Swapping side chains on a minibinder against a MarR family regulator

The binder covers a patch of an actinomycete MarR family transcriptional regulator made up of a helix, a strand and the loop that follows it. The binder has 79 residues and meets this patch mainly through its own strands.

Target sequence: MVASGTRSADAEVLIDDFASVLGRTMGWPPMAGRTAGVLMLAEGAMSAQQLQADVGASAGSMSEITRLLITNGVVQRVKAPGARHFVYEWRADAWVGCLEHQLRQTRDLRDLAHRTEANGAALPETQRRRLHDMAGYYDFMVARLTALLEEYRAGL

Starting binder: MAKITIYDDGEVVLEFESDKFSVVVEAKLSKAEPDEDGEFLLVPVSIETDDGSDFDLKVRKENLPEFLEELIEILEELS

Structure prediction before any mutation:
């Protein structure tokens, strides 16, 4: 892809760092961190084909990668006027999106914990205590992440 | 809002857009191939959603208009 070949050496170093660190810390596939870096430093939105060529990933891998990035709240998929397909871009509010994703996951786990505790009422006391502790943990985490998100938005 | 566009290259594209979501469906009529038994022509259809989901399926060519109409009805109900 000609567009990817014009990126500066400094940008390539940053993208390599994204690929390495995000892969390691987030448990993402090796190419997902690189795709995130490419989109973060892109001048505009990119098609799936442009991303495949830039990152060296298959169509199936790119579909999985872009879904991962959208789910994590940092990338959005948009349809340009007259286009047959969506294109991908880094969100202007990506870090709010990231925190919102984490909060949504934690709320889902809190809901699971409460449902499991209710459904486990007939279990022995040790098992009931474990389910109760799980519910308490996620109640705490939802409250803390909600406050954290509000604090982050307020600092912007 | 549903919009169907028929392109000269034999592709049919459905664009659906609402306040909640958007979907793009592409039916590649030029890429239709016989099924395993050779009884029906199967058209490759791709569905892309703004939340990042991608679906690929095959639809019998004679069923394509009904498939798109039913899909629009489902999408309108979900919107």
């Amino acid at each position: 892809m000609v567009a990817s070949g014009t990126r500066s050496a400094d940008a390539e170093v940053l993208i390599d760092d994204f690929a390495s660190v995000l892969g390691r810390t987030m448990g993402w596939p090796p190419m997902a961190g690189r795709t995130a870096g490419v989109l973060m430093l892109a001048e505009g939105a990119m098609s799936a084909q442009q991303l495949q060529a830039d990152v060296g990933a298959s169509a199936g891998s790119m579909s999985e990668i872009t879904r991962l990035l959208i789910t994590n709240g940092v990338v959005q998929r948009v349809k340009a006027p007259g286009a047959r397909h969506f294109v991908y871009e880094w969100r202007a509010d990506a870090w709010v999106g990231c925190l919102e994703h984490q909060l949504r996951q934690t709320r889902d786990l809190r809901d699971l914990a409460h449902r499991t505790e209710a459904n486990g009422a007939a279990l022995p006391e040790t098992q009931r205590r474990r389910l109760h502790d799980m519910a308490g943990y996620y109640d705490f985490m939802v409250a803390r992440l909600t406050a954290l998100l509000e604090e982050y938005r307020a600092g912007l | 809002m549903a919009k169907i566009t028929i392109y000269d290259d034999g592709e049919v594209v459905l664009e659906f857009e609402s306040d909640k979501f958007s979907v793009v469906v592409e039916a590649k009529l030029s890429k239709a191939e016989p099924d395993e038994d050779g009884e029906f022509l199967l058209v490759p259809v791709s569905i892309e959603t703004d939340d990042g989901s991608d679906f690929d399926l095959k639809v019998r060519k004679e069923n394509l208009p009904e498939f798109l109409e039913e899909l629009i009805e489902i999408l309108e109900e979900l919107s």

The target's helix carries S63, R67 and I70, its strand R77, and its loop K79, G82, A83, R84, H85 and F86. Every structure and outcome here comes from a computer model, with no experimental check. Each mutant is built on, and compared with, the best design so far, called the incumbent. Swaps always refer to the binder.

1. E15R+D54A is predicted to behave as a severely compromised binder. In the starting design, E15 on strand 2 forms a salt bridge with target K79, while D54 on strand 5 pairs with target R77 and hydrogen-bonds to S63. The mutant cannot be placed reliably on the target. Arginine would repel K79 and alanine cannot make D54's bonds, so either swap could be responsible.

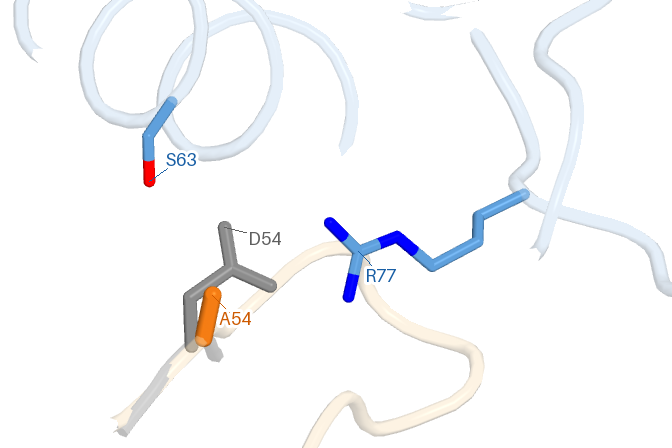
D54A overlaid on the earlier pose near target S63 and R77, with the old side chain gray, the new one orange and target residues blue. In every panel, a dashed line is a polar contact in that particular model; only those that persist from model to model count as bonds in the text.

2. Predicted binding strength for G52W is far lower than for the incumbent. G52, on strand 5, only grazes target R67, I70 and R77. No dependable complex emerges with tryptophan, which may be too bulky or may disturb a backbone shape that needs glycine.

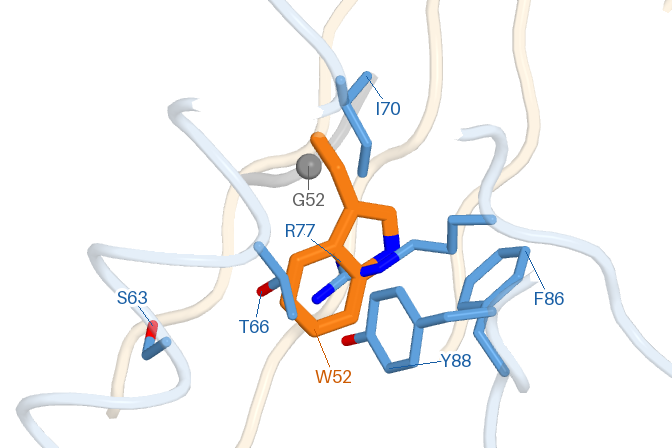
G52W overlaid on the earlier pose near target I70, R77 and F86.

3. Given Y7E, the mutant is expected to fall far short of the incumbent. Y7, on strand 1, lies against target R84. Glutamate might seem a natural partner for arginine, but the binding mode becomes uncertain, suggesting that the broad ring offers something a charge cannot replace.

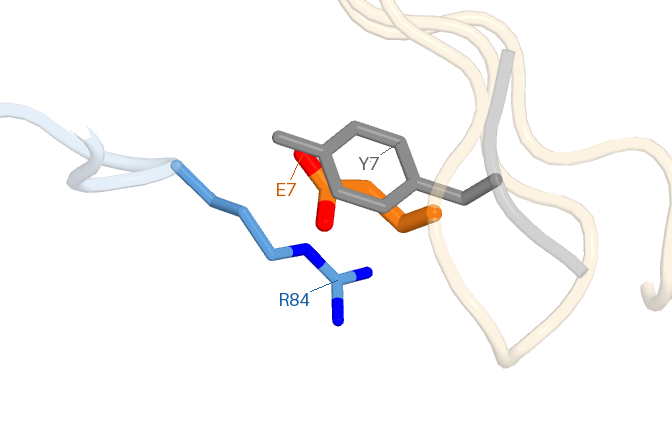
Y7E beside target R84.

4. If E15Y is applied, modelled binding drops sharply. Tyrosine cannot keep E15's salt bridge to target K79, and the mutant finds no convincing placement. This lone swap suggests that the lysine wants an acidic partner.

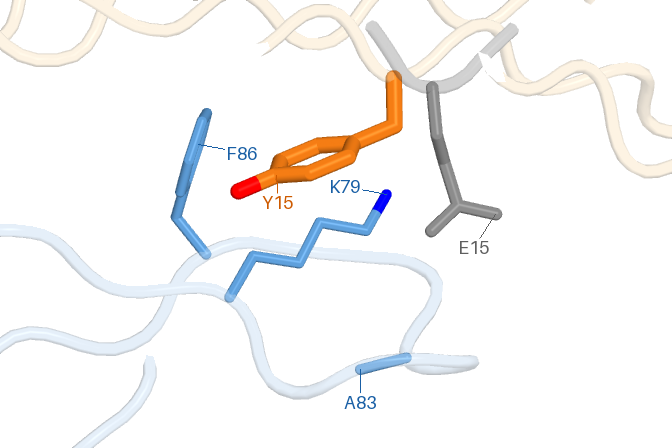
E15Y with target K79, A83 and F86.

5. E15D+E26H is predicted to behave as an improved binder and becomes the incumbent. The shorter D15 keeps the salt bridge to target K79 and adds a hydrogen bond to the G82 backbone. On strand 3, E26 hydrogen-bonds to target H85, whereas H26 rests against R84 and H85 and bonds to the R84 backbone. Binder E11 and E17 also engage target R84 and K79 respectively, while binder S53 loses its backbone bond to target R77. A closer fit around the loop is plausible, though neither swap can claim the gain alone.

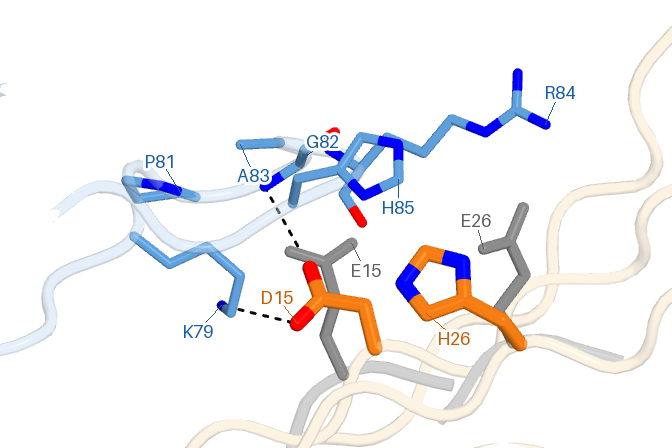
E15D+E26H with target K79, G82, R84 and H85.

6. Computed binding strength for D51G+G52N is lower than for the incumbent. Loop residue 51 goes from brushing target I70 to brushing R77. N52 reaches further than glycine, touching target I70 and hydrogen-bonding to T71 and, through a backbone bond, R67. These added contacts do not explain the decline; a cost in local backbone shape is one possibility.

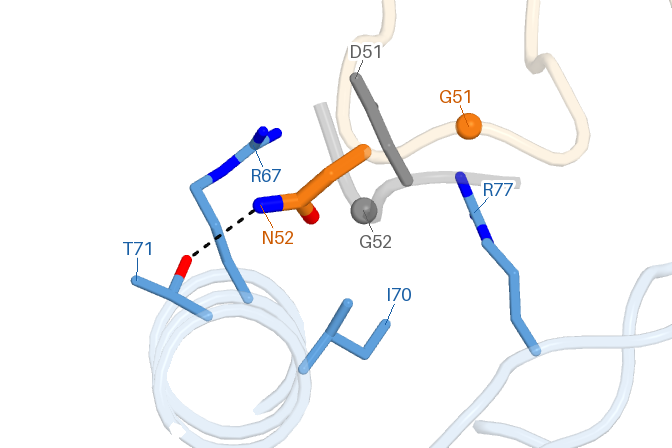
D51G+G52N with target R67, I70, T71 and R77.

7. Given Y7L+E48D, the mutant is expected to bind far less well than the incumbent. Leucine removes the ring that lies on target R84, and aspartate shortens E48, a strand 4 residue resting on target F86. With no trustworthy complex to inspect, the two effects cannot be separated.

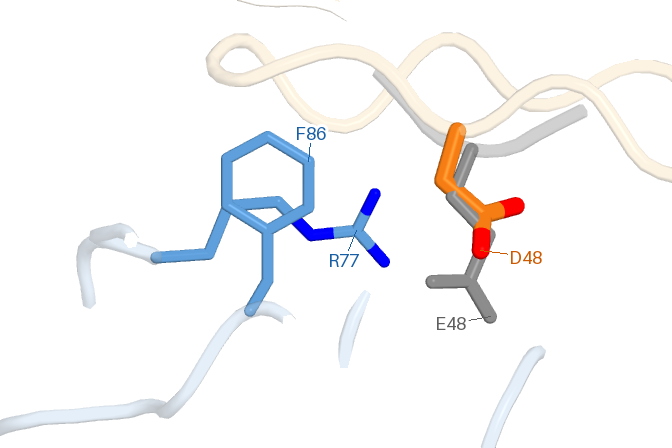
E48D with target R77 and F86.

8. If E48I+D51F is applied, predicted binding falls steeply. E48 sits against target F86 and D51 is at the edge of I70, so hydrophobic replacements look reasonable. Yet the mutant has no well-defined position on the target. Removing two acids near such a basic surface may outweigh any extra packing.

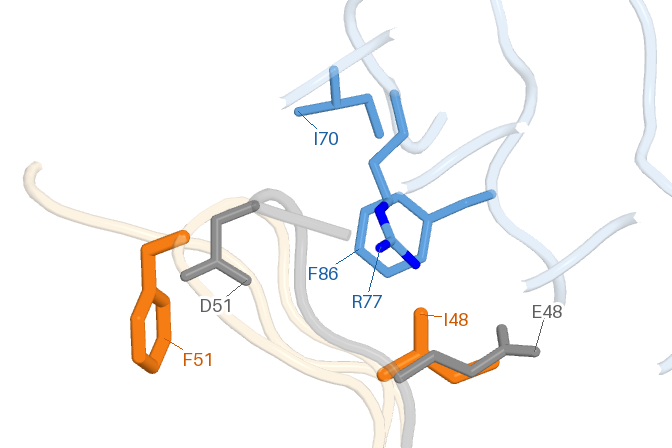
E48I+D51F with target I70, R77 and F86.

9. E17T+D50E behaves in the model as roughly the incumbent's equal and is not kept. On strand 2, T17 replaces a salt bridge to target K79 with a hydrogen bond, while loop residue E50 leans on target F86 as D50 does. Both swaps preserve a contact, which may explain the tolerance.

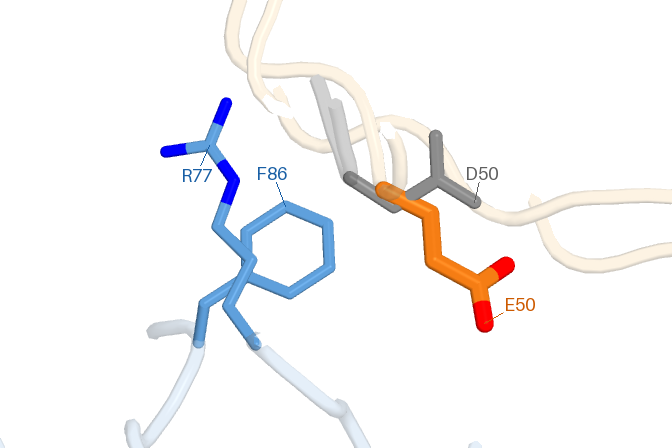
D50E with target R77 and F86.

10. Predicted binding strength for Y7H is below the incumbent's. Histidine still lies against target R84, so the contacts alone do not account for the loss. Its smaller, more polar ring probably covers the arginine less well.

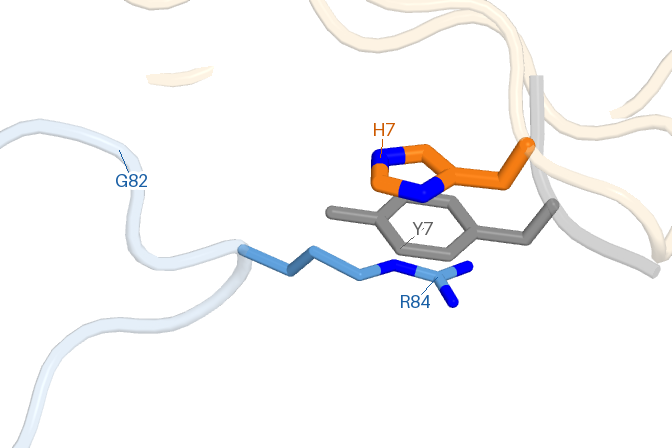
Y7H with target G82 and R84.

11. Given D15Y+D50A, the mutant is expected to trail the incumbent badly. The swaps remove the acid that engages target K79 and G82 and trim the side chain touching F86. No reliable arrangement results. This echoes E15Y, although D50A may contribute.

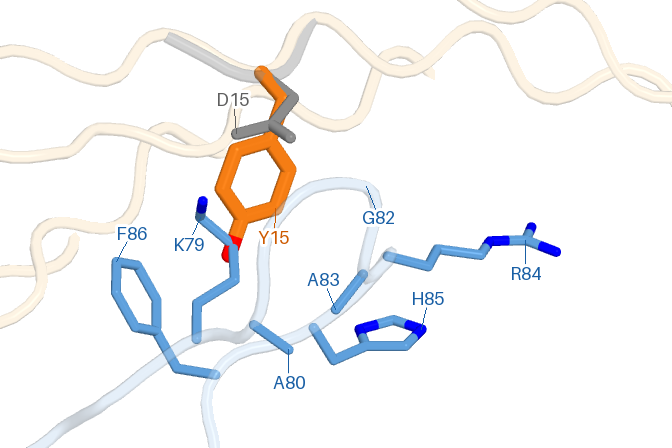
D15Y overlaid on the earlier pose near target K79, G82 and F86.

12. If E11D+S53R is applied, computed binding goes up, and this mutant takes over as incumbent. On strand 2, D11 keeps E11's salt bridge to target R84 but not its packing. On strand 5, S53 scarcely reaches target R77, whereas R53 restores the backbone bond to it and lies along R67, despite their like charges. Binder H26 trades its bond to the target R84 backbone for one to H85, binder E48 also bonds to H85, and binder Y7 bonds to the target G82 backbone. The gain may reflect this wider resettling and cannot be assigned to one swap.

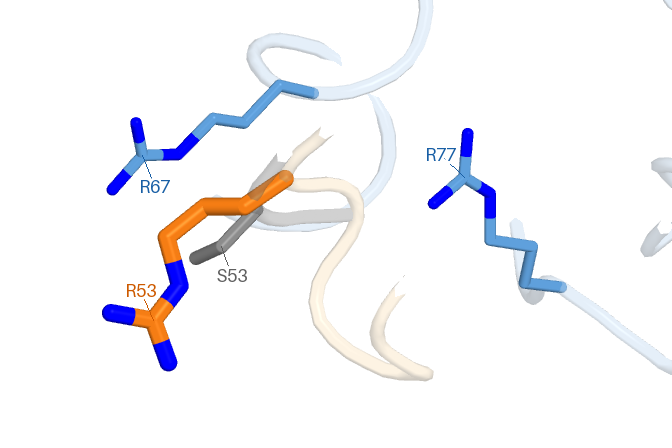
S53R with target R67 and R77.

13. D54Q is predicted to behave as a much weaker binder. Glutamine can still form hydrogen bonds, but it is longer than the aspartate that meets target S63 and lacks the charge that pairs with R77. The placement becomes unreliable, suggesting that a short acid matters here.

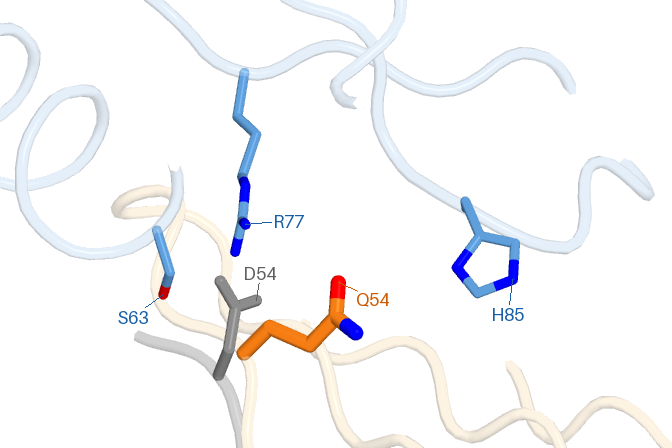
D54Q overlaid on the earlier pose near target S63, R77 and H85.

14. Modelled binding strength for D9F is far below the incumbent's. D9, in a binder loop, forms a salt bridge with target R84. Phenylalanine gives no credible complex, perhaps because it removes that charge pairing or suits the loop poorly.

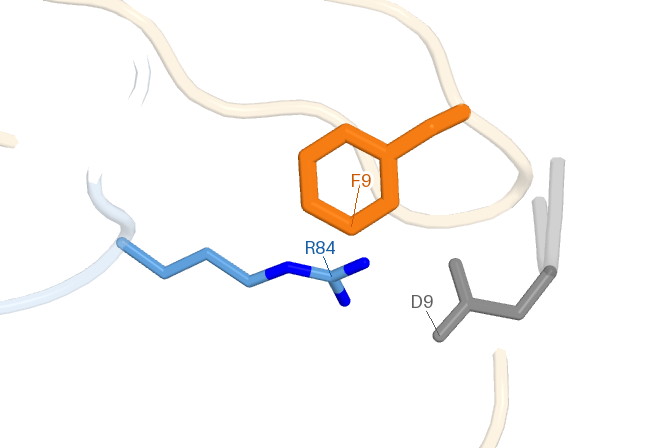
D9F overlaid on the earlier pose near target R84.

15. Given S46N, the mutant is expected to about equal the incumbent, which stays. Serine and asparagine at this strand 4 position both just skim target H85. Binder E48 gains contact with target R77, with little apparent effect.

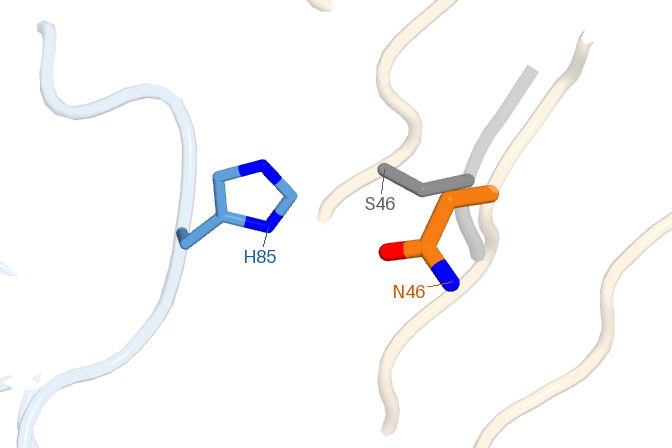
S46N beside target H85.

16. If Y7E+E48Q is applied, predicted binding goes down a long way. E7 touches target R84 and forms a salt bridge with it, but loses tyrosine's bond to the G82 backbone. Q48 stays against target F86, yet gives up E48's contacts with H85 and its bond to the F86 backbone. The new salt bridge apparently does not repay these losses. Y7E also fares poorly alone, so the cost of E48Q is unclear.

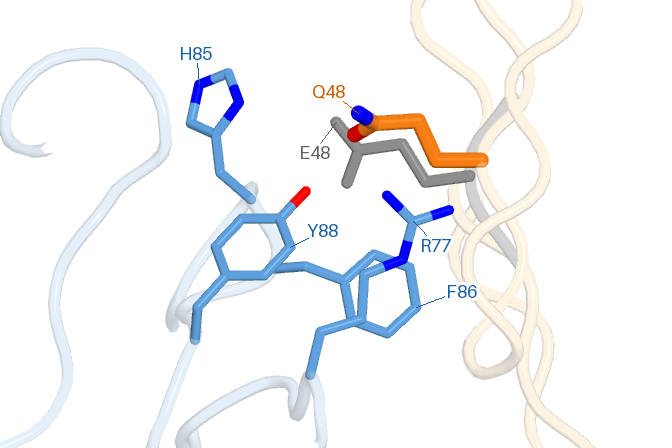
E48Q with target R77, H85 and F86.

17. S22M behaves in the model as a stronger binder and is the new incumbent. S22, on strand 3, hardly reaches target F86, while methionine settles against the ring. As this is a lone swap, the gain belongs to it, probably because a flexible nonpolar chain covers more of the aromatic surface.

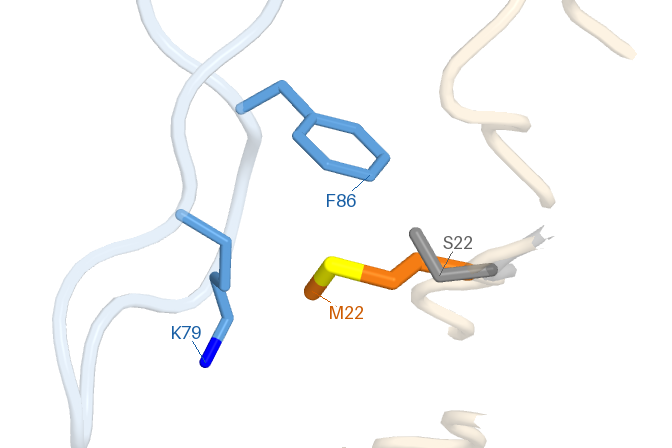
S22M with target K79 and F86.

18. Predicted binding strength for V24L+R53E is about level with the incumbent's, so it is not adopted. On strand 3, L24 keeps valine's contacts with target K79 and F86 and also reaches H85. E53 turns the like-charge pairing with target R67 into a salt bridge and retains the backbone bond to R77. Binder D15 and E17 gain contacts with target K79. These apparent benefits leave the flat result unexplained.

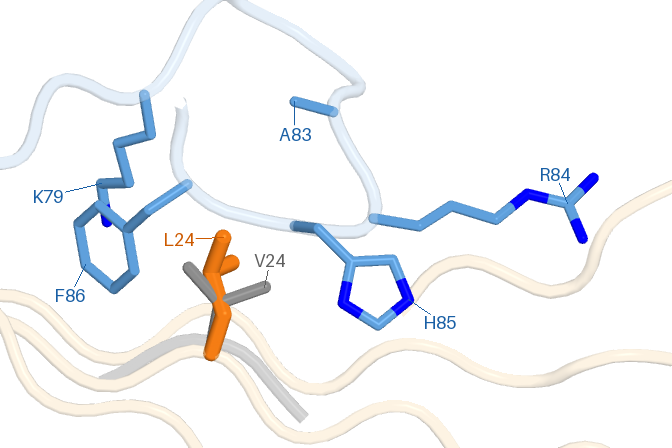
V24L with target K79, H85 and F86.

19. Given D15W+D50I, the mutant is expected to fall well below the incumbent. Tryptophan removes the salt bridge to target K79, and isoleucine replaces the acid beside F86. The complex is again poorly defined, as with every non-acidic residue tried at position 15, though D50I's share is unknown.

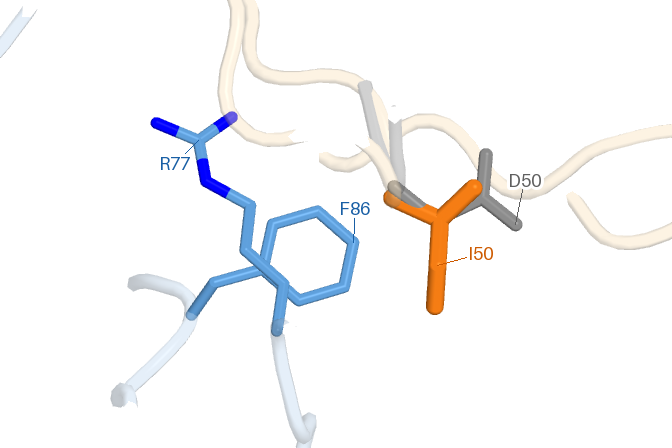
D50I overlaid on the earlier pose near target R77 and F86.

The best design overall comes from mutant 17 and carries E11D+E15D+S22M+E26H+S53R. It is predicted to bind far better than the start, with a confidently modelled interface.

Final binder: MAKITIYDDGDVVLDFESDKFMVVVHAKLSKAEPDEDGEFLLVPVSIETDDGRDFDLKVRKENLPEFLEELIEILEELS

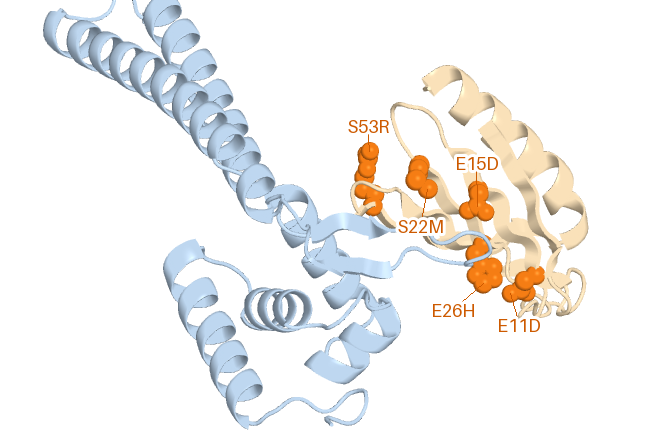
The final complex, with the target pale blue, the binder pale orange and side chains that differ from the start as orange spheres.

The predictions favor a binder that meets this target's basic residues with acids: D9 and D11 for target R84, D15 for K79, and D54 for R77 and S63. They also favor tyrosine at binder position 7 against target R84, and nonpolar M22 and V24 against target F86. Binder H26 and E48 hold target H85, though neither is tested alone, and backbone bonds from binder T49 and R53 secure target R77. Positions 17, 24, 46 and 53 show some latitude, as does 50 between the two acids, mostly on the evidence of paired swaps.

The predictions argue against removing the acids at binder positions 9, 15 and 54, replacing Y7, or putting bulk at G52. Hydrophobic gain is favored where it extends a small side chain toward target F86, while every mutant that trades an interface acid for a hydrophobic residue is predicted to bind far worse.